The target was a ketosteroid isomerase homolog from Actinomycetes.

Target sequence: MTSADEVREAAAELVAAFGRGDLEAYFGCFAEDATFLFHTTGRLLTSTAEYRREWARWVAEDGFRVLDCATDDTAVQVLGDTAVLTHRVRTTVSTTAGTAVLHERETIVFSRDGDRWLAVHEHLSPAPNT

Starting minibinder sequence: MSPEEKAALYEVALRLFREDGQGRVMILLSIERYERARRRAAAGEDDEDDPGSLISDDEYEVFRSVVEQYEREQAAQ

Backbone model:
């Protein structure tokens, strides 16, 4: 199995955990000092603990819940012990404002940690519907 | 925002609100977050860890106008 295949597998596990709402599995895909740039937070989050706090705030205040997540158009660039993955993401979310399918582009940077790949950075941006 | 910029945002947002379920939900959520942040600030309940609103005062005014226009249209049906 190539490093690129391993990274695709790690991303697939991350997406699957996210889509089914398994938060322990989802957050476990990230290094503790991972960084996150989401268009919905307005600032860089500099740890997985900060991201967990933002998530909890969205649940409590916005009724946030992920109902499904699917990806396509995956590309992986392996740079030794680092890899950059990009894909299109379609996330079905429920909030107090209603349910919607979000169309986004995502970059995930992975770093090798022993025999696994951990996500160390996630950047999420809106994608145009084309 | 210039008046031209506000008018352009209004037209795009109104189209999204009418025609795109994602756009409608995101606009409504942005409004809810803005209003909640303002209520908390007024009550002295600000939390440094709370990112607050991600839209400007000008963007909020435009989005409120879009919602009000849409509601007028629905009431007329």
């Amino acid at each position: 199995m190539t490093s690129a295949d391993e990274v695709r597998e790690a991303a697939a596990e991350l997406v699957a955990a996210f889509g089914r709402g398994d938060l322990e599995a989802y957050f476990g895909c990230f290094a503790e000092d991972a960084t996150f740039l989401f268009h919905t937070t307005g600032r860089l989050l500099t740890s997985t603990a900060e991201y967990r706090r933002e998530w909890a705030r969205w649940v409590a205040e916005d009724g946030f819940r992920v109902l499904d997540c699917a990806t396509d158009d995956t590309a992986v660039q392996v740079l030794g012990d680092t890899a950059v993955l990009t894909h299109r993401v379609r996330t079905t979310v429920s909030t107090t404002a209603g349910t919607a399918v979000l169309h986004e582009r995502e970059t995930i940077v992975f770093s090798r940690d022993g025999d696994r790949w951990l996500a160390v950075h996630e950047h999420l941006s809106p994608a145009p519907n084309t | 925002m210039s008046p031209e910029e506000k008018a352009a945002l209004y037209e795009v947002a109104l189209r999204l609100f009418r025609e795109d379920g994602q756009g409608r939900v995101m606009i409504l959520l942005s409004i809810e977050r803005y209003e909640r942040a303002r209520r908390r600030a007024a009550a002295g309940e600000d939390d440094e860890d709370d990112p607050g609103s991600l839209i400007s005062d000008d963007e909020y005014e435009v989005f409120r106008s879009v919602v009000e226009q849409y509601e007028r249209e629905q009431a007329a049906q």

All structures and outcomes described here were computed, and none was measured in an experiment.

## Variant 1: D20S/Q22L/M26W

Per the model, D20S/Q22L/M26W probably lowered affinity for the target. The swaps removed a charge from a binder loop and put a leucine and a bulky tryptophan on helix 2. Neither this variant nor its parent, the starting design, could be placed reliably on the target, so no contact explained the drop. The swaps were discarded.

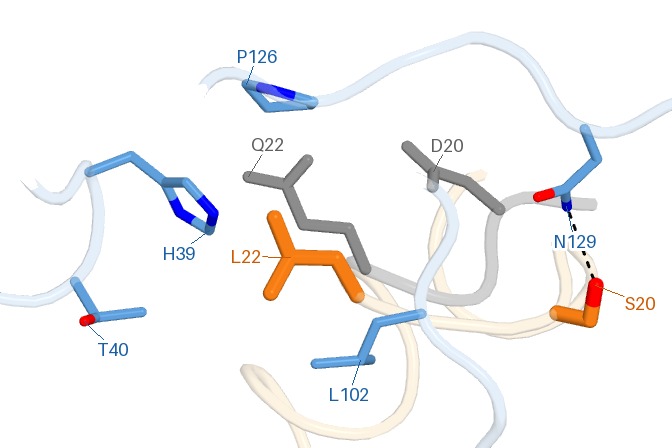
Q22L and D20S near target H39, T40 and L102, with the old binder laid onto the new pose, old side chains in gray, new ones in orange and target residues in blue. Each close-up shows one of several predicted models, with close polar atoms joined by dashes; a bond that most other predictions lack is treated as absent in the text.

## Variant 2: E32A

With E32A engineered in, the binder was predicted to be a looser partner. The swap cut an acidic side chain on helix 2 back to a methyl group. Alanine generally suits helices, but the binding position remained uncertain and the cause of the loss was unclear. The parent stayed.

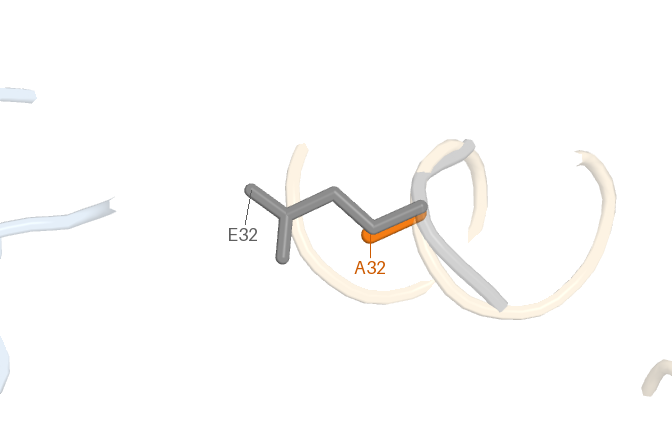
E32A, with the old binder laid onto the new pose and no target residue close enough to draw.

## Variant 3: L29K/R40F/D49S

Carrying L29K/R40F/D49S, the binder was expected to attach less firmly. Helix 2 gained a positive charge at position 29 and traded one for an aromatic ring at 40, while a loop lost an acid. There was no dependable pose to interpret, and the variant was dropped.

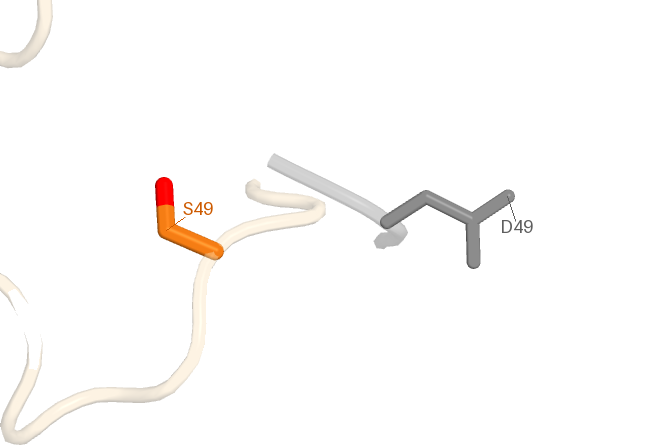
D49S, with the old binder overlaid on the new pose and no target residue within drawing range.

## Variant 4: L29V/E32Q/R40A

With L29V/E32Q/R40A, the binder was modelled as binding less avidly. All the swaps lay on helix 2, where they shortened a hydrophobic side chain and removed an acidic and a basic charge. The model again settled on no binding position, leaving the loss unexplained, and the starting design remained the parent.

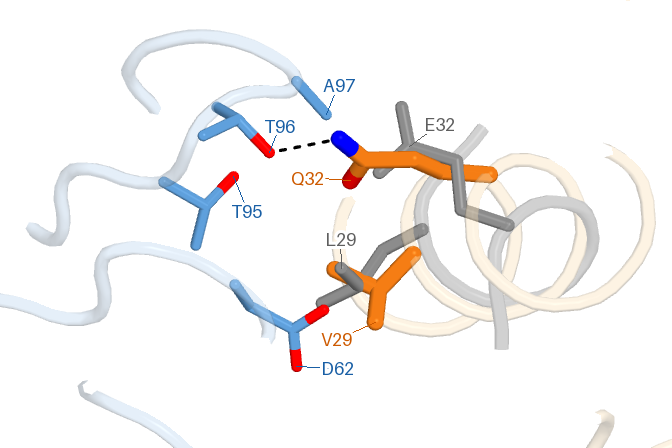
E32Q and L29V beside target D62, T95, T96 and A97.

## Variant 5: V25H/R36Y/D50E

According to the model, V25H/R36Y/D50E probably reduced affinity. It put polar aromatic side chains on helix 2 and lengthened an acid in a loop. With no trustworthy placement before or after, the result could not be traced to any contact. None of the swaps was kept.

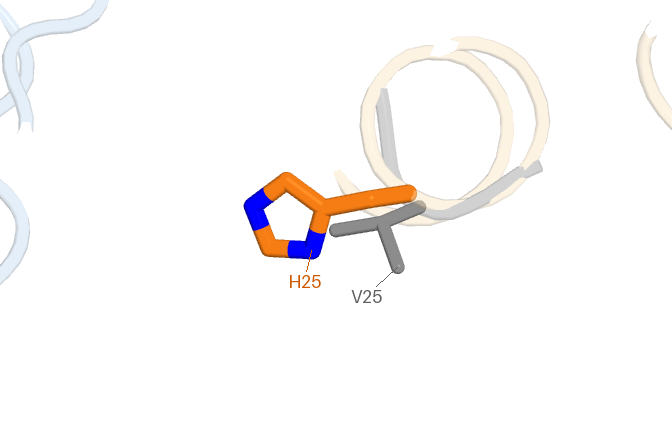
V25H, with the old binder laid onto the new pose and no target residue near enough to show.

## Variant 6: V25F

Engineering in V25F made the binder a far tighter predicted partner. With valine at this helix 2 position, it had had no reliable pose. With phenylalanine it took a defined one, the ring resting against target V93, T95, A97, G98, A100 and L102.

These target residues form an uncharged patch spanning a loop and its flanking strands. A broad, nonpolar ring plausibly covered that patch in a way the small valine could not. As the only swap, V25F earned the credit, and this variant became the parent.

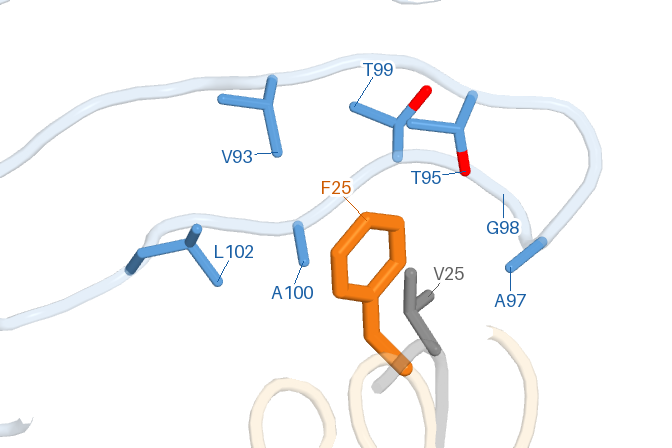
V25F among target V93, T95, A97, G98, A100 and L102.

## Variant 7: F25L/L28I/R36K

Carrying F25L/L28I/R36K, the binder was predicted to attach far less firmly, and it lost its defined pose. In the parent, F25 had covered the uncharged patch, L28 had grazed target A97, and R36 had formed salt bridges with target E61 and D62 and a hydrogen bond to the E61 backbone.

The swaps looked conservative, but leucine lacks the flat ring and lysine lacks arginine's broad hydrogen-bonding head. Either loss could have mattered. The parent was retained.

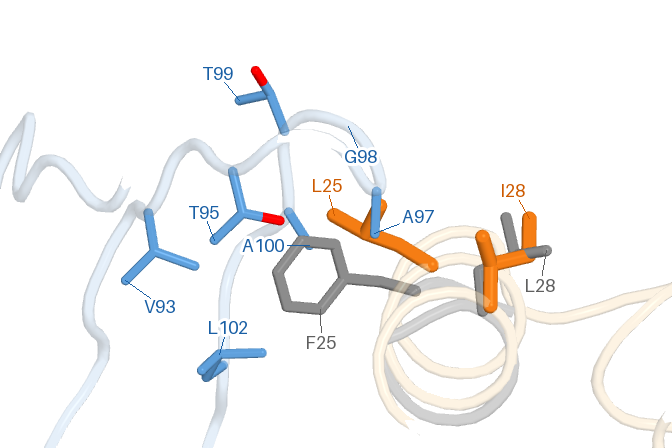
F25L and L28I laid onto the parent's pose, near target V93, T95, A97, A100 and L102.

## Variant 8: L28D/R33K/R36M

With L28D/R33K/R36M, the binder was expected to bind far less avidly, and the model could no longer place it. Binder R33 had hydrogen-bonded to the backbone of target T40 and paired with target D62, alongside the salt bridges of R36. Methionine removed the charge at 36, and aspartate at 28 added an acid to the same helix. Together the swaps probably made a poorer match for the target's acidic E61 and D62. They were discarded.

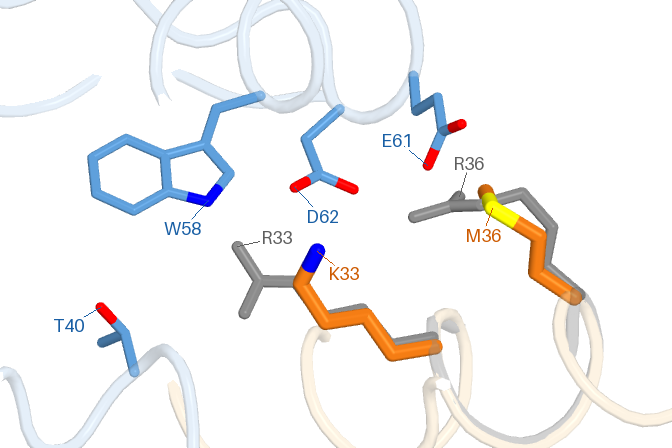
R33K and R36M laid onto the parent's pose, near target T40, W58, E61 and D62.

## Variant 9: F25K

Per the model, F25K lowered affinity sharply. The ring that had lain against target V93, A100, L102 and the adjoining loop gave way to a flexible, charged chain, and no reliable pose remained. Burying a charge there would probably be costly. This single swap reinforced the importance of F25, which stayed in the parent.

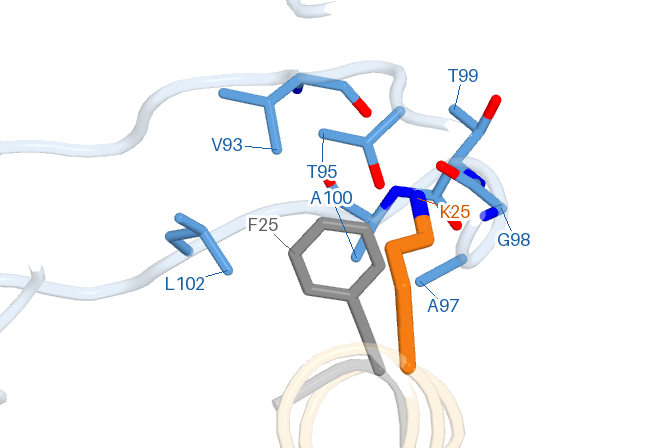
F25K laid onto the parent's pose, among target V93, T95, A97, A100 and L102.

## Variant 10: Q22E/M26F/E32W

Once Q22E/M26F/E32W was built in, the binder was computed to be a far looser partner, with no settled position. Binder Q22 had rested on target L102 and hydrogen-bonded to the H103 backbone, while M26 had only brushed target H39 and T40. Binder E32 had hydrogen-bonded to target T96 and lain against T96 and A97.

The new aromatic rings may have crowded the interface, and tryptophan cannot accept a hydrogen bond as glutamate does, but no swap was isolated. The parent stayed.

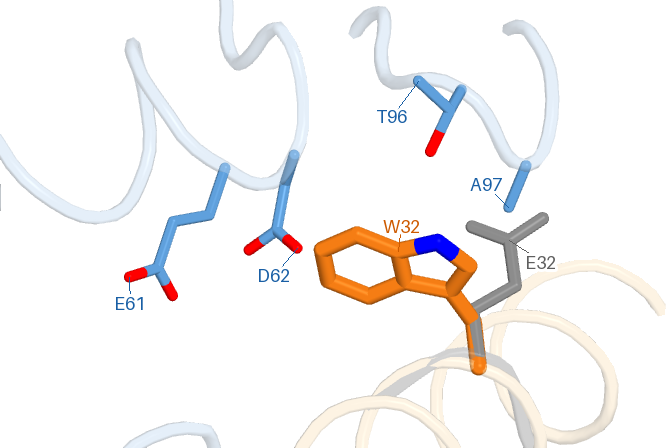
E32W laid onto the parent's pose, near target E61, D62, T96 and A97.

## Variant 11: L28A/E32L/R40A

Bearing L28A/E32L/R40A, the binder was predicted to attach less firmly, although it kept a defined pose. Binder A28 grazed target A97 as leucine had. L32 lost the hydrogen bond to target T96 and only brushed T96 and D62, and A40 lost the salt bridge to target E61.

Elsewhere, binder F25 no longer pressed on target A97, and binder D50 came near the like-charged target E54. The missing polar contacts offered a plausible reason for the drop, and the variant was set aside.

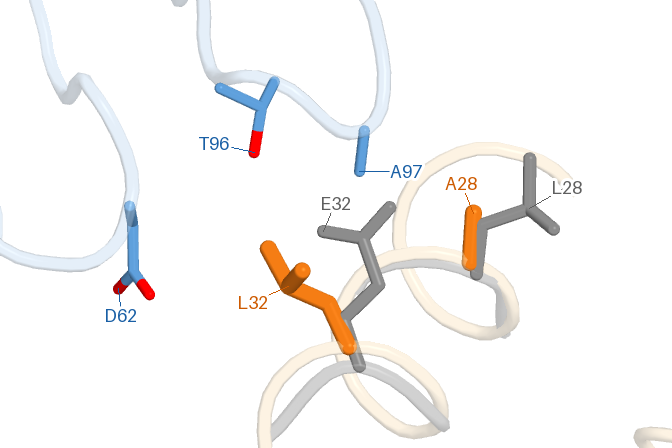
E32L and L28A beside target D62, T96 and A97.

## Variant 12: Q22R/L28A/R36A

With Q22R/L28A/R36A, modelled binding was far less avid, and the pose became uncertain. Alanine at 36 could not replace arginine's salt bridges to target E61 and D62, and a long, basic side chain at 22 may have fitted poorly beside target L102 and H103. Binder L28 had made only light contact, so it seemed a less likely cause. The parent was unchanged.

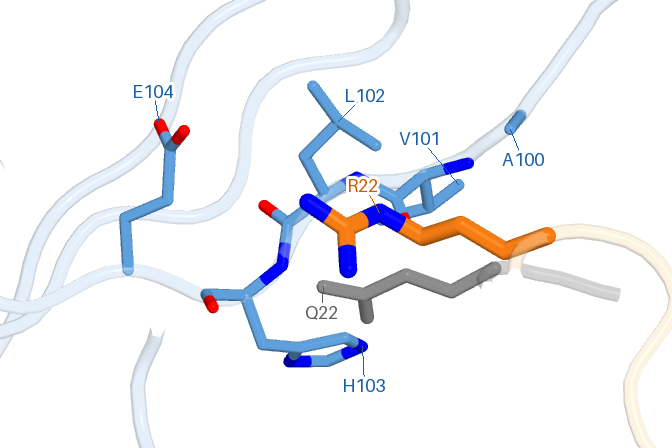
Q22R laid onto the parent's pose, near target V101, L102, H103 and E104.

## Variant 13: L29K/R40K/D50G

The model indicated that L29K/R40K/D50G greatly lowered affinity, leaving no dependable pose. Binder L29 had leaned on target D62, R40 had paired with target E61, and loop residue D50 had rested against target R57. Lysine near D62 might have looked attractive, but any such attraction did not rescue this combination. Glycine may also have made the binder loop more mobile. The swaps were dropped.

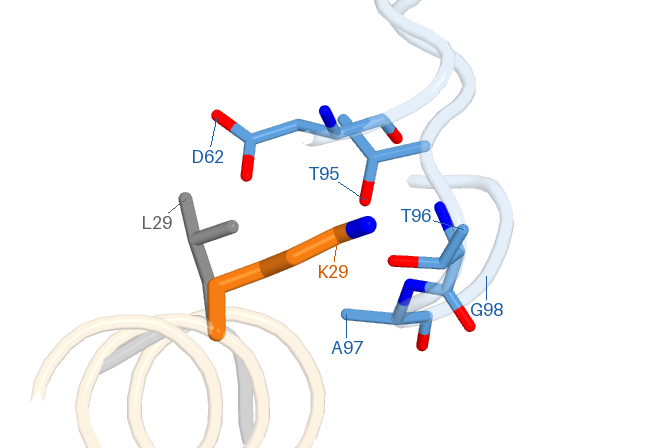
L29K laid onto the parent's pose, near target D62, T95, T96 and A97.

## Variant 14: A13G/Q22E/G23A

With A13G/Q22E/G23A engineered in, the binder was predicted to be a tighter partner. Binder E22 kept glutamine's contacts with target L102 and the H103 backbone, and added a hydrogen bond to the H103 side chain, a natural partner for a carboxylate. Binder positions 13, on helix 1, and 23, on helix 2, made no lasting target contact before or after.

The added bond was a plausible cause, though the other swaps could have acted through the fold. Q22E had also appeared in variant 10, suggesting that its companions caused the loss there. This variant became the parent.

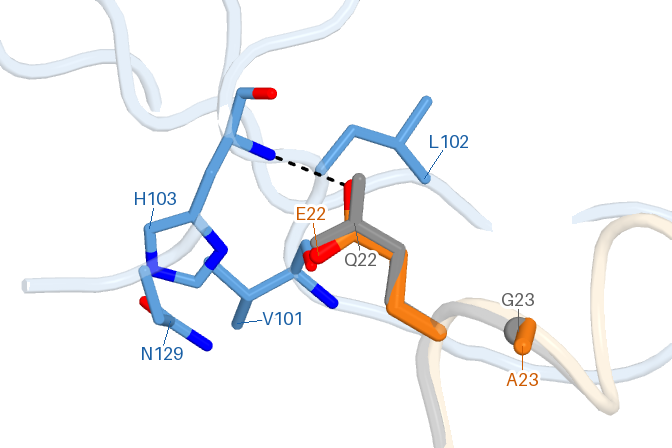
Q22E and G23A beside target V101, L102, H103 and N129.

## Variant 15: E48P/S53N/S65L

Carrying E48P/S53N/S65L, the binder was expected to attach more firmly. Neither loop positions 48 and 53 nor position 65 on helix 3 touched the target consistently, before or after. However, the unchanged binder D49 now lay against target R43 and formed a salt bridge with it. Proline may have stiffened the loop and oriented its neighbor, though it was not tested alone. All three swaps were carried into the new parent.

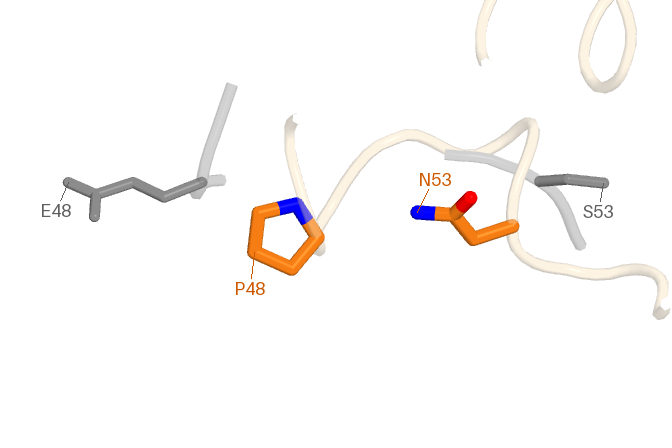
E48P and S53N, with the old binder laid onto the new pose and no target residue close enough to draw.

## Variant 16: E22M/L29I/R36S

With E22M/L29I/R36S, the binder was predicted to bind far less avidly and could not be placed with confidence. Methionine lacked the carboxylate that had suited target H103, and serine could not form salt bridges with target E61 and D62. Isoleucine also reshaped the side chain that had rested on D62. These effects could not be separated, and the parent was kept.

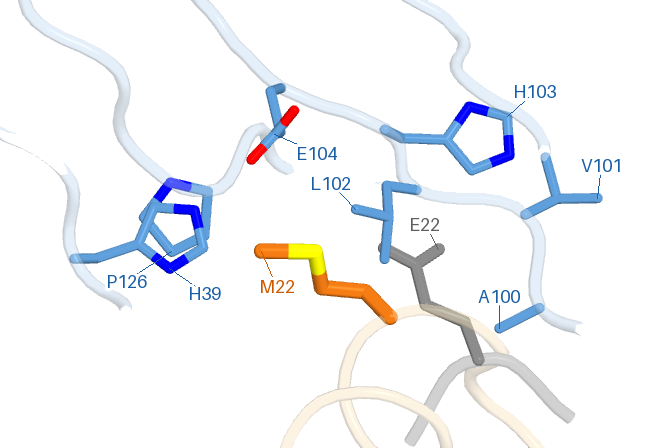
E22M near target H39, L102, H103, E104 and P126.

## Variant 17: M26S/E32S/D47W

Per the model, M26S/E32S/D47W cut affinity steeply, and the binding position became unclear. Serine at 32 was probably too short to reproduce glutamate's contacts with target T96 and A97. Tryptophan removed the charge with which binder loop residue D47 had paired with target R57. Binder M26 had only skimmed target T40 and L102, though its loss may also have contributed. The variant was discarded.

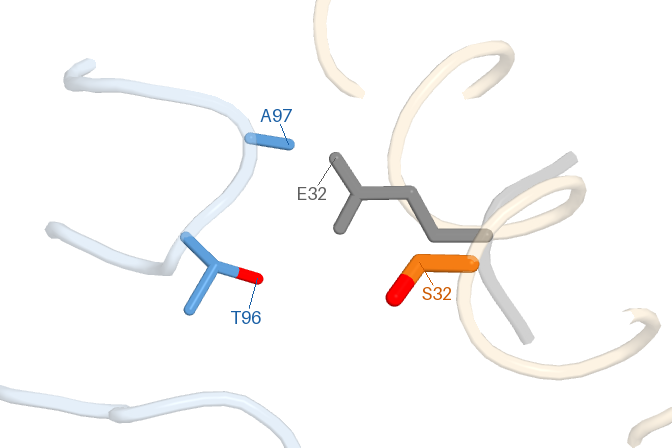
E32S beside target T96 and A97.

## Variant 18: L29F/R33Y/D49E

Engineering in L29F/R33Y/D49E gave a far looser predicted partner, with no reliable pose. Bulky rings replaced binder L29 and R33, both of which had met target D62, and tyrosine could not keep arginine's salt bridge. Glutamate at 49 preserved the charge that had paired with target R43, so the helix 2 swaps seemed the likelier cause. The parent stayed.

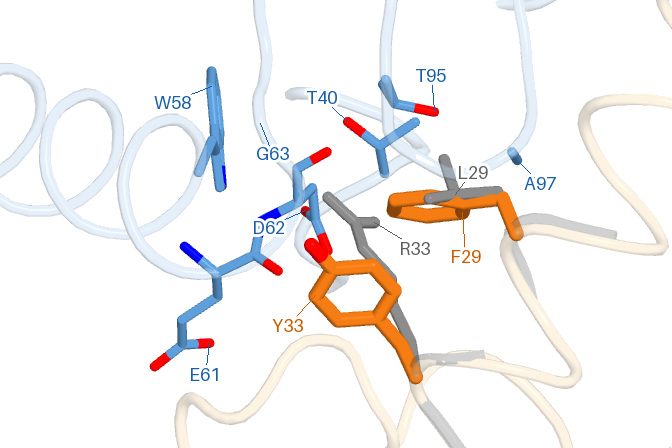
R33Y and L29F laid onto the parent's pose, near target T40, W58, E61 and D62.

## The resulting design

The best design was variant 15, which carried A13G/Q22E/G23A/V25F/E48P/S53N/S65L and was predicted to bind far better than the start, through a confidently modelled interface.

Final sequence: MSPEEKAALYEVGLRLFREDGEARFMILLSIERYERARRRAAAGEDDPDDPGNLISDDEYEVFRLVVEQYEREQAAQ

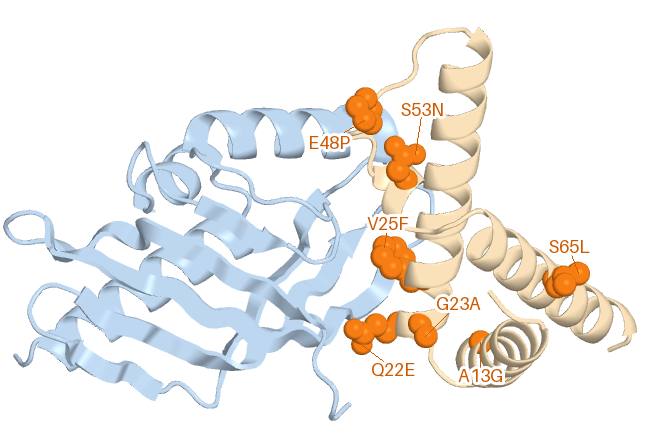
The whole final complex, with the target in pale blue, the binder in pale orange and side chains that differ from the start as orange spheres.

## What the predictions favored

Binder helix 2 carried most of the interface. The clearest preference was for phenylalanine at 25, against the target's uncharged patch from V93 to L102, and single swaps supported it directly.

The other preferences were inferred mainly from contacts and combined swaps. The predictions favored glutamates at 22 and 32 to hydrogen-bond with target H103 and T96, leucine at 29 against target D62, and arginines at 33, 36 and 40 facing target E61 and D62. In the binder loop, acidic D47 and D50 paired with target R57 and D49 with target R43, while nonpolar L54 rested on target T40 and T41.

The predictions disfavored valine or lysine at 25, and every combination that replaced L29, E32, R33 or R36, even with a similar side chain. Positions outside the interface remained worth varying, since swaps there improved predicted binding while the contacting side chains stayed intact.